Client: The surface this binder covers is a patch of helices and strands on shikimate kinase from Trueperella. The binder is a 72-residue minibinder.

Target sequence: MSAIFLIGAPGTGKSAVVGELAKLGFTAADVDAAVAAAHGYSLEDFYVLLAPEQRKVLVAEALSDFLDDVDSDPAGRWALAIPSDALGDSLDDPEHVPVRERLRVGTVVKLTADLSTLVTRNGLIGQRSATLVMPRKEFRLMLGARDEVYDAVADRIYDTTRRDVAELAKELVGLV

Starting binder: LSPEEKLLLQKDRAIRNLSRDMKNSPSRYLGNAGDPGSGSSEAENEDAVRPLYPAVLHHIKKSFKRRIEALQ

Co-folded model of the target and the binder:
Amino acid sequence: MSAIFLIGAPGTGKSAVVGELAKLGFTAADVDAAVAAAHGYSLEDFYVLLAPEQRKVLVAEALSDFLDDVDSDPAGRWALAIPSDALGDSLDDPEHVPVRERLRVGTVVKLTADLSTLVTRNGLIGQRSATLVMPRKEFRLMLGARDEVYDAVADRIYDTTRRDVAELAKELVGLV
Amino acid sequence: LSPEEKLLLQKDRAIRNLSRDMKNSPSRYLGNAGDPGSGSSEAENEDAVRPLYPAVLHHIKKSFKRRIEALQ
Repeated sequence: MSAIFLIGAPGTGKSAVVGELAKLGFTAADVDAAVAAAHGYSLEDFYVLLAPEQRKVLVAEALSDFLDDVDSDPAGRWALAIPSDALGDSLDDPEHVPVRERLRVGTVVKLTADLSTLVTRNGLIGQRSATLVMPRKEFRLMLGARDEVYDAVADRIYDTTRRDVAELAKELVGLV
Repeated sequence: LSPEEKLLLQKDRAIRNLSRDMKNSPSRYLGNAGDPGSGSSEAENEDAVRPLYPAVLHHIKKSFKRRIEALQ
């Protein structure tokens, strides 16, 4: 299987790396952006206007659709940016194991960055960006909880704090 | 309009918006809020992000197919 699944917190560079992989010939998508478009929303409106419970259902359905497409195209090379909350906020969340098992068909790449960098990159308003005037302590606790979730799944970990994402994408091609 | 006809019109609009936005605002389809410095300037220089179009188009079609089938 020649699929790359990018996981990680908002601001770590998943969409940028997916965009670079698309330039290198991967069939690629940012799952959040795709599901928002399929429902007539900008990504920001998708996160602001829908109740979290409704949004999570639509995101989970979209992720399943893309993973079914990956399964149906074994000769293809796929790159998906996985929604930051798709694996849950803890290992005990009911979506964690089912999603983790679906991602095993490919190479799971965690992107990370320094806390100060993530705070700076997430200065824009958006639920995925965590810029709803969240206290720095609360943001740090959320990131810490999700790091455990990502670490349970990741095959490779890359820090993007000072990394050229185009060069990173070229390195990821070697994993598939 | 019937519920199916409304969904078909919504599908056509989503596809037209995708085509327009890939030309004018491709970063809309990269989830670029909070991403590392690759924002509007990088996205706008990336005619090559048009390869995202086939996967997103396929998802839009598949999403609407499921919604139409659920009307039965």

Consultant: Every structure and outcome here is a computed prediction, with no laboratory measurement behind it. Each variant mutates the working design, meaning the best binder so far.

Client: Binder Pro51, in helix 3, rests on target Ala22. Is P51N expected to raise or lower affinity?

Consultant: It is expected to raise it greatly, and this becomes the working design. Asn51 hydrogen-bonds to the backbone of target Gly19 and touches Lys23, while binder Pro36 leaves target Thr12. Asparagine probably helps by donating hydrogen bonds, which proline cannot do.

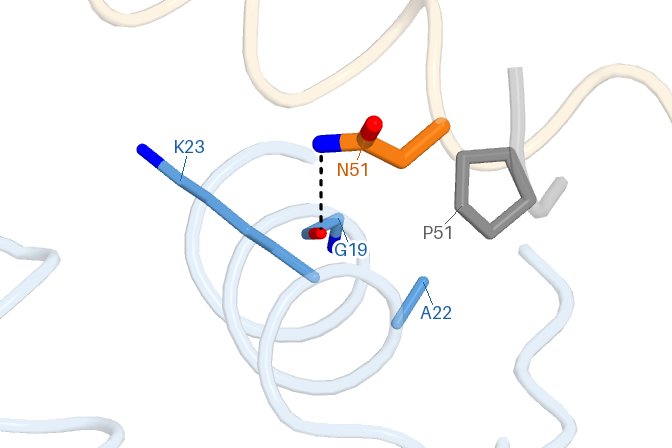
P51N, with the old side chain gray, the new one orange, and target Gly19, Ala22 and Lys23 blue. These views use one predicted model apiece and draw its polar contacts as dashes; the discussion ignores those that don't recur across predictions.

Client: Binder loop residues Asp35 and Gly37 graze target Arg121, and Asn45 in helix 3 meets target Ala16. Do D35E, G37L and N45I improve binding?

Consultant: No, predicted binding stays about the same, so the working design stands. Glu35 reaches target Thr120, Leu37 lies against target Arg121 and Val165, and Ile45 still meets target Ala16. Extra contact need not bring a benefit.

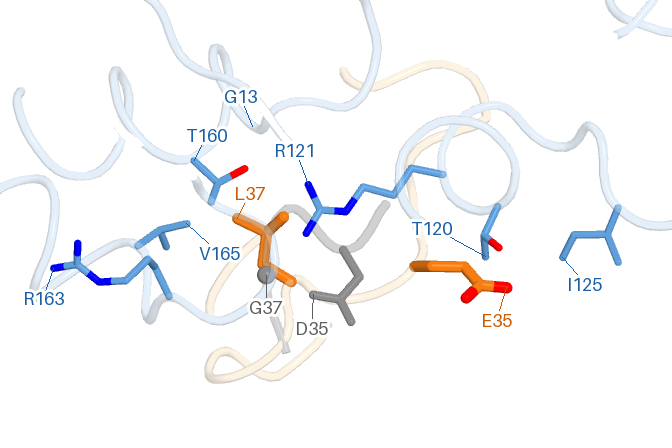
G37L and D35E, with target Thr120, Arg121 and Val165.

Client: Binder Ala55, in helix 3, sits against target Ala29. Assess whether A55I damages binding.

Consultant: It does; predicted binding suffers, and alanine stays. Ile55 contacts target Thr27 and Ala28 instead, while binder His58 and Lys62 lose hydrogen bonds to target Asp69 and Asp65. The branched side chain may nudge the helix away.

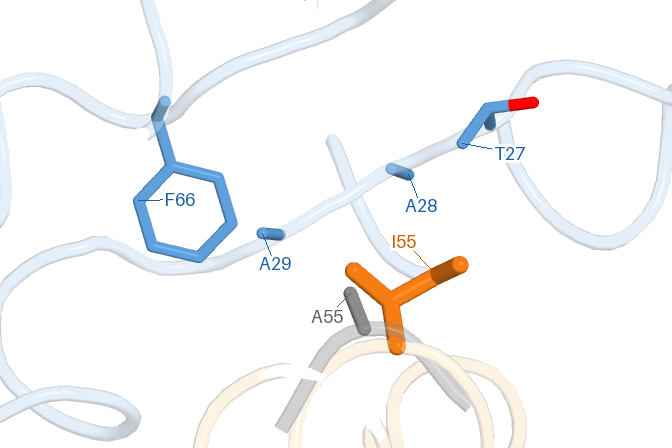
A55I, with target Thr27, Ala28, Ala29 and Phe66.

Client: Binder Arg28, in helix 2, touches target Ser42 and shares a backbone hydrogen bond with target Leu43. What would you expect R28L to do to binding strength?

Consultant: Probably strengthen it, so it is kept. Leu28 only brushes target Ala33, but the binder repositions, bringing its Ala48 against target Ala22 and Lys23. The gain may come from that new seating.

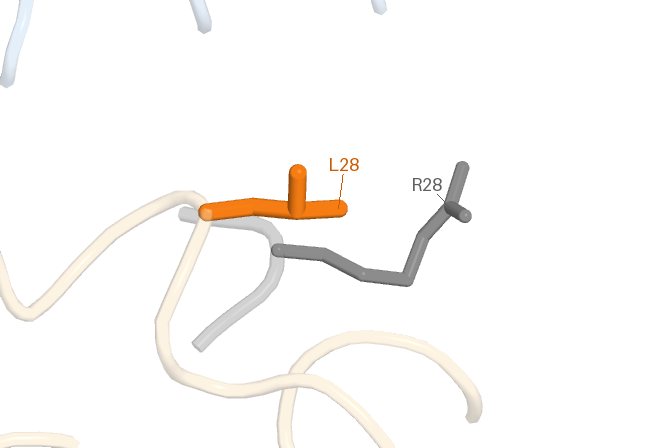
R28L, with the old binder overlaid on the new pose.

Client: Binder His59, in helix 3, lies among target Ala34, Ala62 and Phe66 and hydrogen-bonds to target Asp65. Does the H59L variant bind more tightly than the working design?

Consultant: No, far less tightly in the prediction, so histidine stays. Leu59 retains only target Ala62 and Phe66. This site seems to want both a ring for packing and a polar group for the acid.

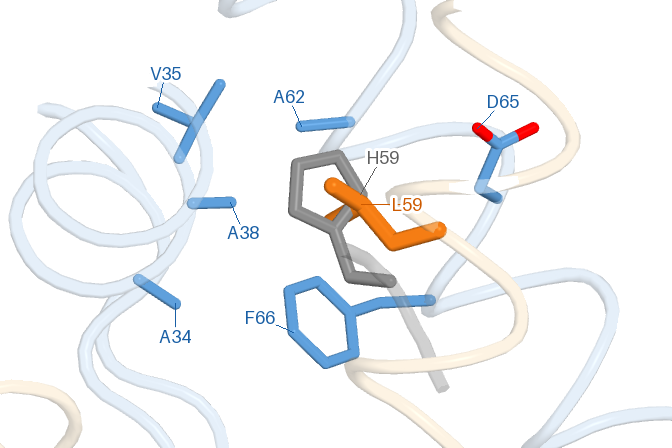
H59L, with target Ala34, Ala62, Asp65 and Phe66.

Client: Binder Leu52, in helix 3, touches target Ala22 and Ala28. Suppose I claim that L52F makes a better binder. Do you agree?

Consultant: I disagree; it is predicted to bind far worse and is dropped. Phe52 contacts target Ala28 and Ala29 but loses Ala22. A rigid ring is probably too bulky against this strand.

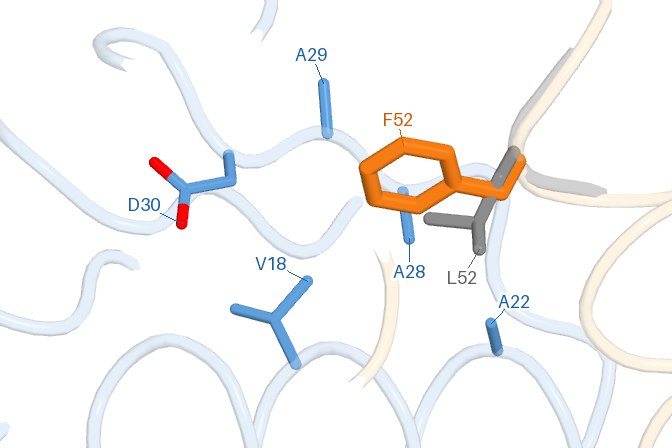
L52F, with target Ala22, Ala28 and Ala29.

Client: Binder Asn51 now nestles against target Ala22, Gly25 and Phe26, hydrogen-bonding to the backbone of Ala22 and, through its own backbone, to target Ala28. Should N51W enhance or reduce affinity?

Consultant: It is expected to reduce it sharply, so asparagine stays. Trp51 keeps the packing and adds target Thr27, but both hydrogen bonds vanish, and the binder shifts, losing its Ala48 contacts. More surface apparently cannot replace those bonds.

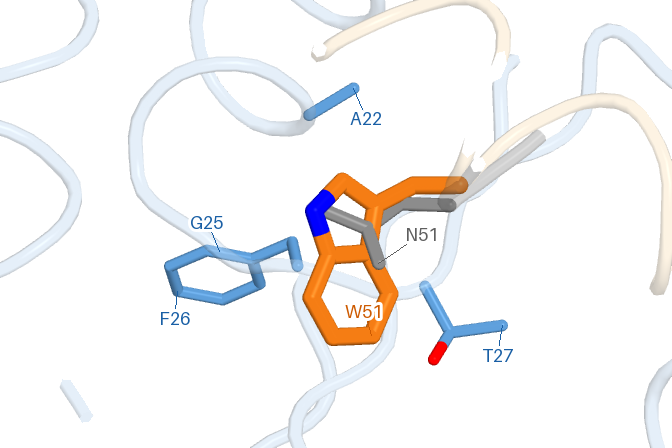
N51W, with target Ala22, Gly25, Phe26 and Thr27.

Client: Does N51I, replacing that same hydrogen-bonded asparagine, make binding better?

Consultant: No, predicted binding is far worse, and the variant is set aside. Ile51 finds no lasting contact. The binder moves, gaining contacts elsewhere, but its Ser40 and Ala48 let go of target Lys23. The missing amide is again a likely cause.

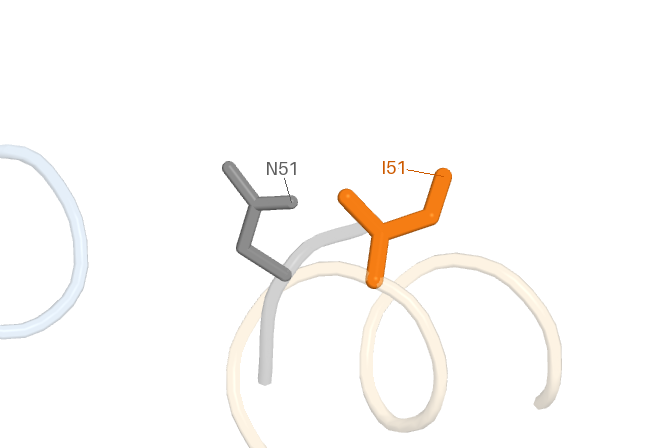
N51I, with the old binder overlaid on the new pose.

Client: Binder Asp47, a helical turn before Asn51, skims target Ala22. Assess whether D47K with N51V harms binding.

Consultant: It does; predicted binding suffers badly, and neither is kept. The binder cannot be placed reliably, so there are no contacts to interpret. Losing asparagine fits the earlier results, but the lysine may contribute.

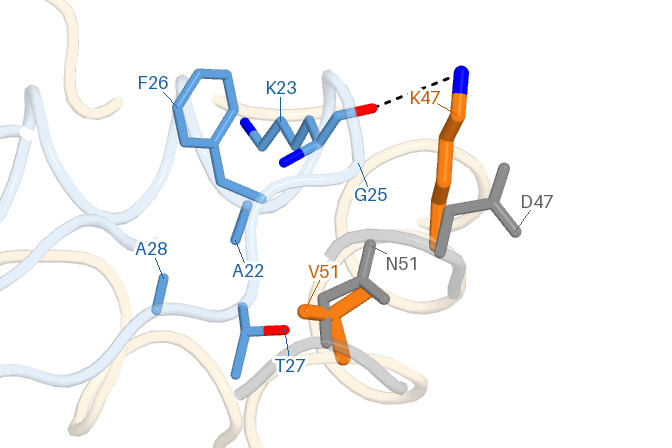
N51V and D47K, with target Ala22, Lys23, Gly25 and Phe26.

Client: In helix 3, binder Glu44 grazes target Lys23, and binder Ala48 rests on target Ala22 and Lys23. What do you expect E44R with A48W to do to binding?

Consultant: Probably weaken it greatly, so both are dropped. Arg44 has no stable partner, Trp48 touches only target Lys23, and the binder shifts, breaking its Ser40 hydrogen bond to that lysine. Crowding or charge repulsion could be responsible.

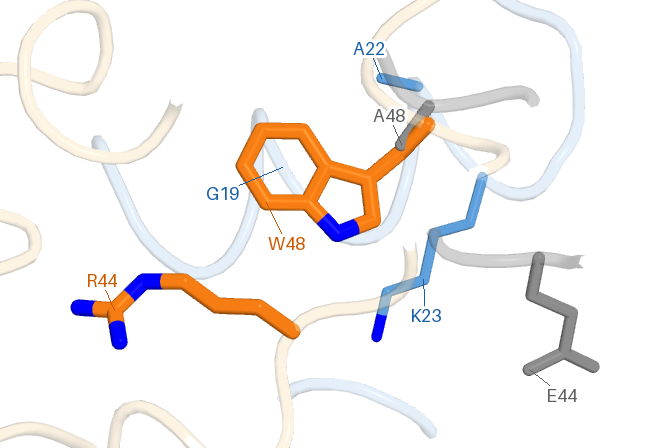
A48W and E44R, with target Gly19, Ala22 and Lys23.

Client: Binder Asp47 still skims target Ala22, and binder Leu52 touches target Ala22 and Ala28. Does the variant with D47L and L52V bind more tightly than the working design?

Consultant: Yes, it is predicted to bind far more tightly, and both carry forward. Val52 keeps target Ala28, and Leu47 lightly touches target Ala22 and Lys23. Binder Leu30 and Ser40 gain packing on target Gly19 and Lys23, respectively. The smaller valine may let the helix settle, though neither mutation is tested alone.

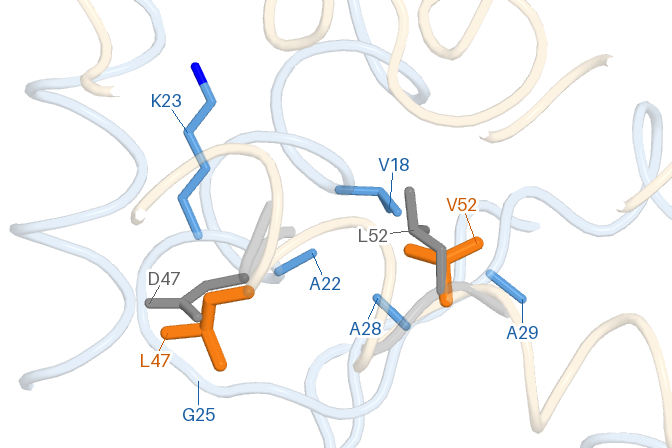
L52V and D47L, with target Ala22, Lys23 and Ala28.

Client: Binder Asn32, in the loop, just reaches target Ala16. Say I call N32D a better binder. Agree or disagree?

Consultant: Disagree; predicted binding is about equal, so Asn32 stays. Asp32 makes the same glancing contact, probably too slight for its charge to matter.

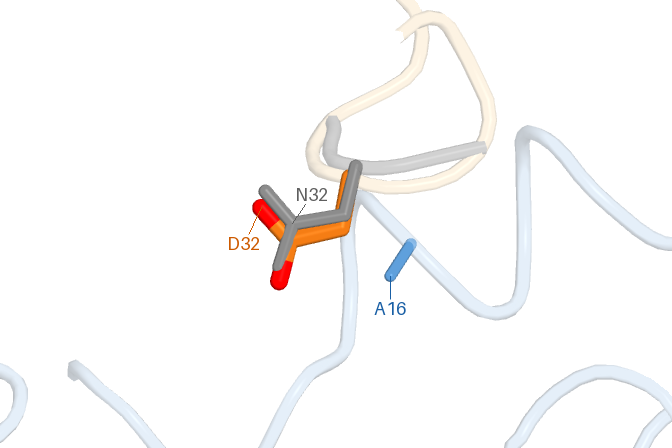
N32D, with target Ala16.

Client: Binder Val56, in helix 3, leans on target Ala34. Is V56Y expected to enhance affinity or reduce it?

Consultant: It is expected to reduce it, so valine remains. Tyr56 spreads over target Ala29, Ala33 and Ala34 and hydrogen-bonds to the backbone of target Asp30. However, binder Ala33 and Ser40 lose packing on target Glu20 and Lys23. Accommodating the ring may loosen the binder's loop.

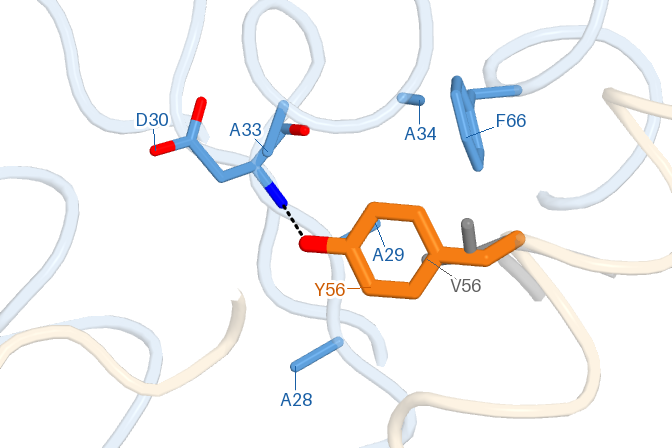
V56Y, with target Ala29, Asp30, Ala33 and Ala34.

Client: Binder Ser38 in the loop, and Asn45 and Leu47 in helix 3, all brush target Lys23. Do S38D, N45I and L47V improve binding?

Consultant: Yes, predicted binding goes up, and all three join the working design. Val47 settles against target Lys23, while binder Ser40 stops packing there, and Asp38 and Ile45 have no persistent contact. The contacts do not clearly explain the gain, and no single mutation can take credit.

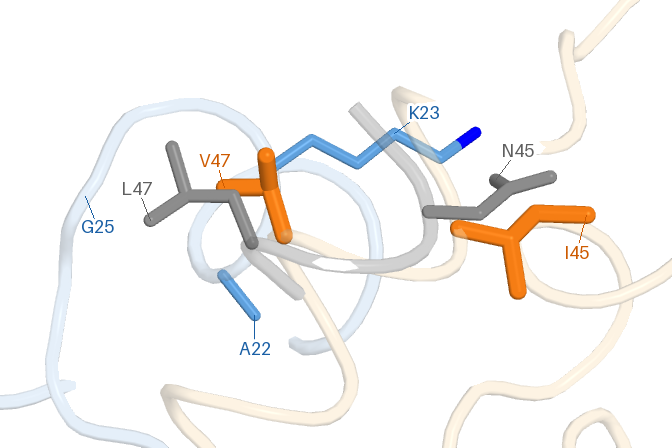
L47V and N45I, with target Ala22, Lys23 and Gly25.

Client: With binder Val47 now against target Lys23, assess whether V47E damages binding.

Consultant: It doesn't; predicted binding holds about steady, and valine stays. Glu47 also lies against that lysine, without a salt bridge. An opposite charge nearby seems to offer no automatic advantage.

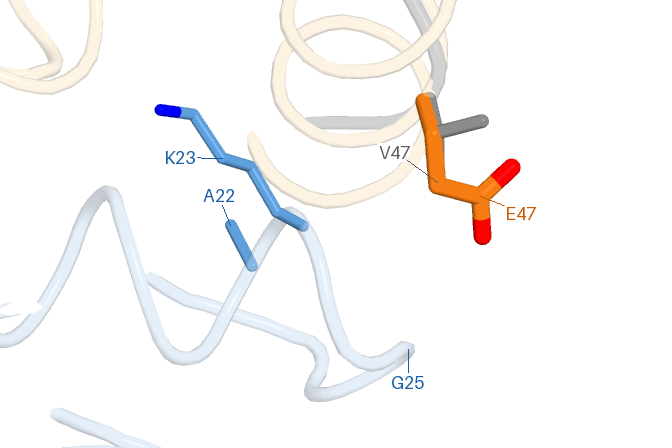
V47E, with target Ala22, Lys23 and Gly25.

Client: Binder Ala48 rests on target Ala22 and Lys23, and binder Val56 on target Ala34. What would you expect A48L with V56I to do to binding, if anything?

Consultant: Probably weaken it, so neither is kept. Leu48 loses target Ala22, Ile56 keeps target Ala34, and binder Ala33 loses its hold on target Glu20 and Lys23. Either mutation could be responsible, but the result fits earlier hints of limited room at both positions.

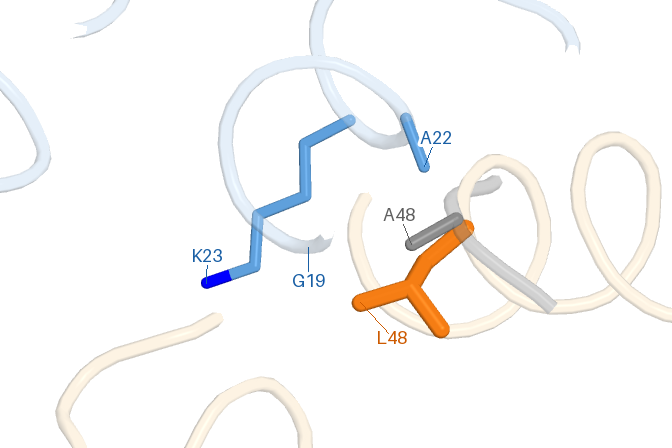
A48L, with target Gly19, Ala22 and Lys23.

Client: Which design ranks best overall?

Consultant: The one carrying R28L, S38D, N45I, D47V, P51N and L52V relative to the start. It is predicted to bind far better than the starting binder, with a confidently modelled interface.

Its sequence: LSPEEKLLLQKDRAIRNLSRDMKNSPSLYLGNAGDPGDGSSEAEIEVAVRNVYPAVLHHIKKSFKRRIEALQ

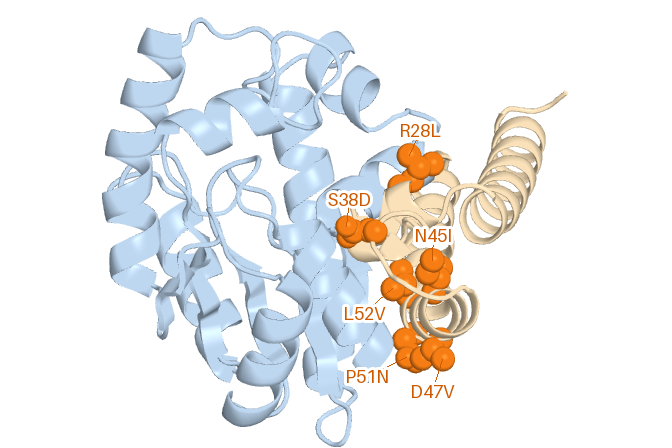
The final complex, with the target pale blue, the binder pale orange and the side chains that differ from the start as orange spheres.

Client: What does this target want from a binder?

Consultant: The predictions favor a closely seated helix 3 with two polar anchors: binder Asn51 for the target backbone at Ala22 and Ala28, and binder His59 for target Asp65 and its nonpolar neighbors. Around them, they favor compact nonpolar side chains, with alanine at binder positions 48 and 55 and valine at 52 and 56.

Farther along, binder His58, Lys62 and Arg66 meet the target's acidic Glu61, Asp65 and Asp69, and binder Arg67 hydrogen-bonds to target Ala38 and His39, though no variant tests these positions. Leucine is favored over arginine at binder position 28, while 32 and 47 can tolerate an acid.

The predictions argue against trading either anchor for a hydrophobic residue, or adding bulk at binder positions 48, 52, 55 and 56, where a larger side chain often costs contacts elsewhere.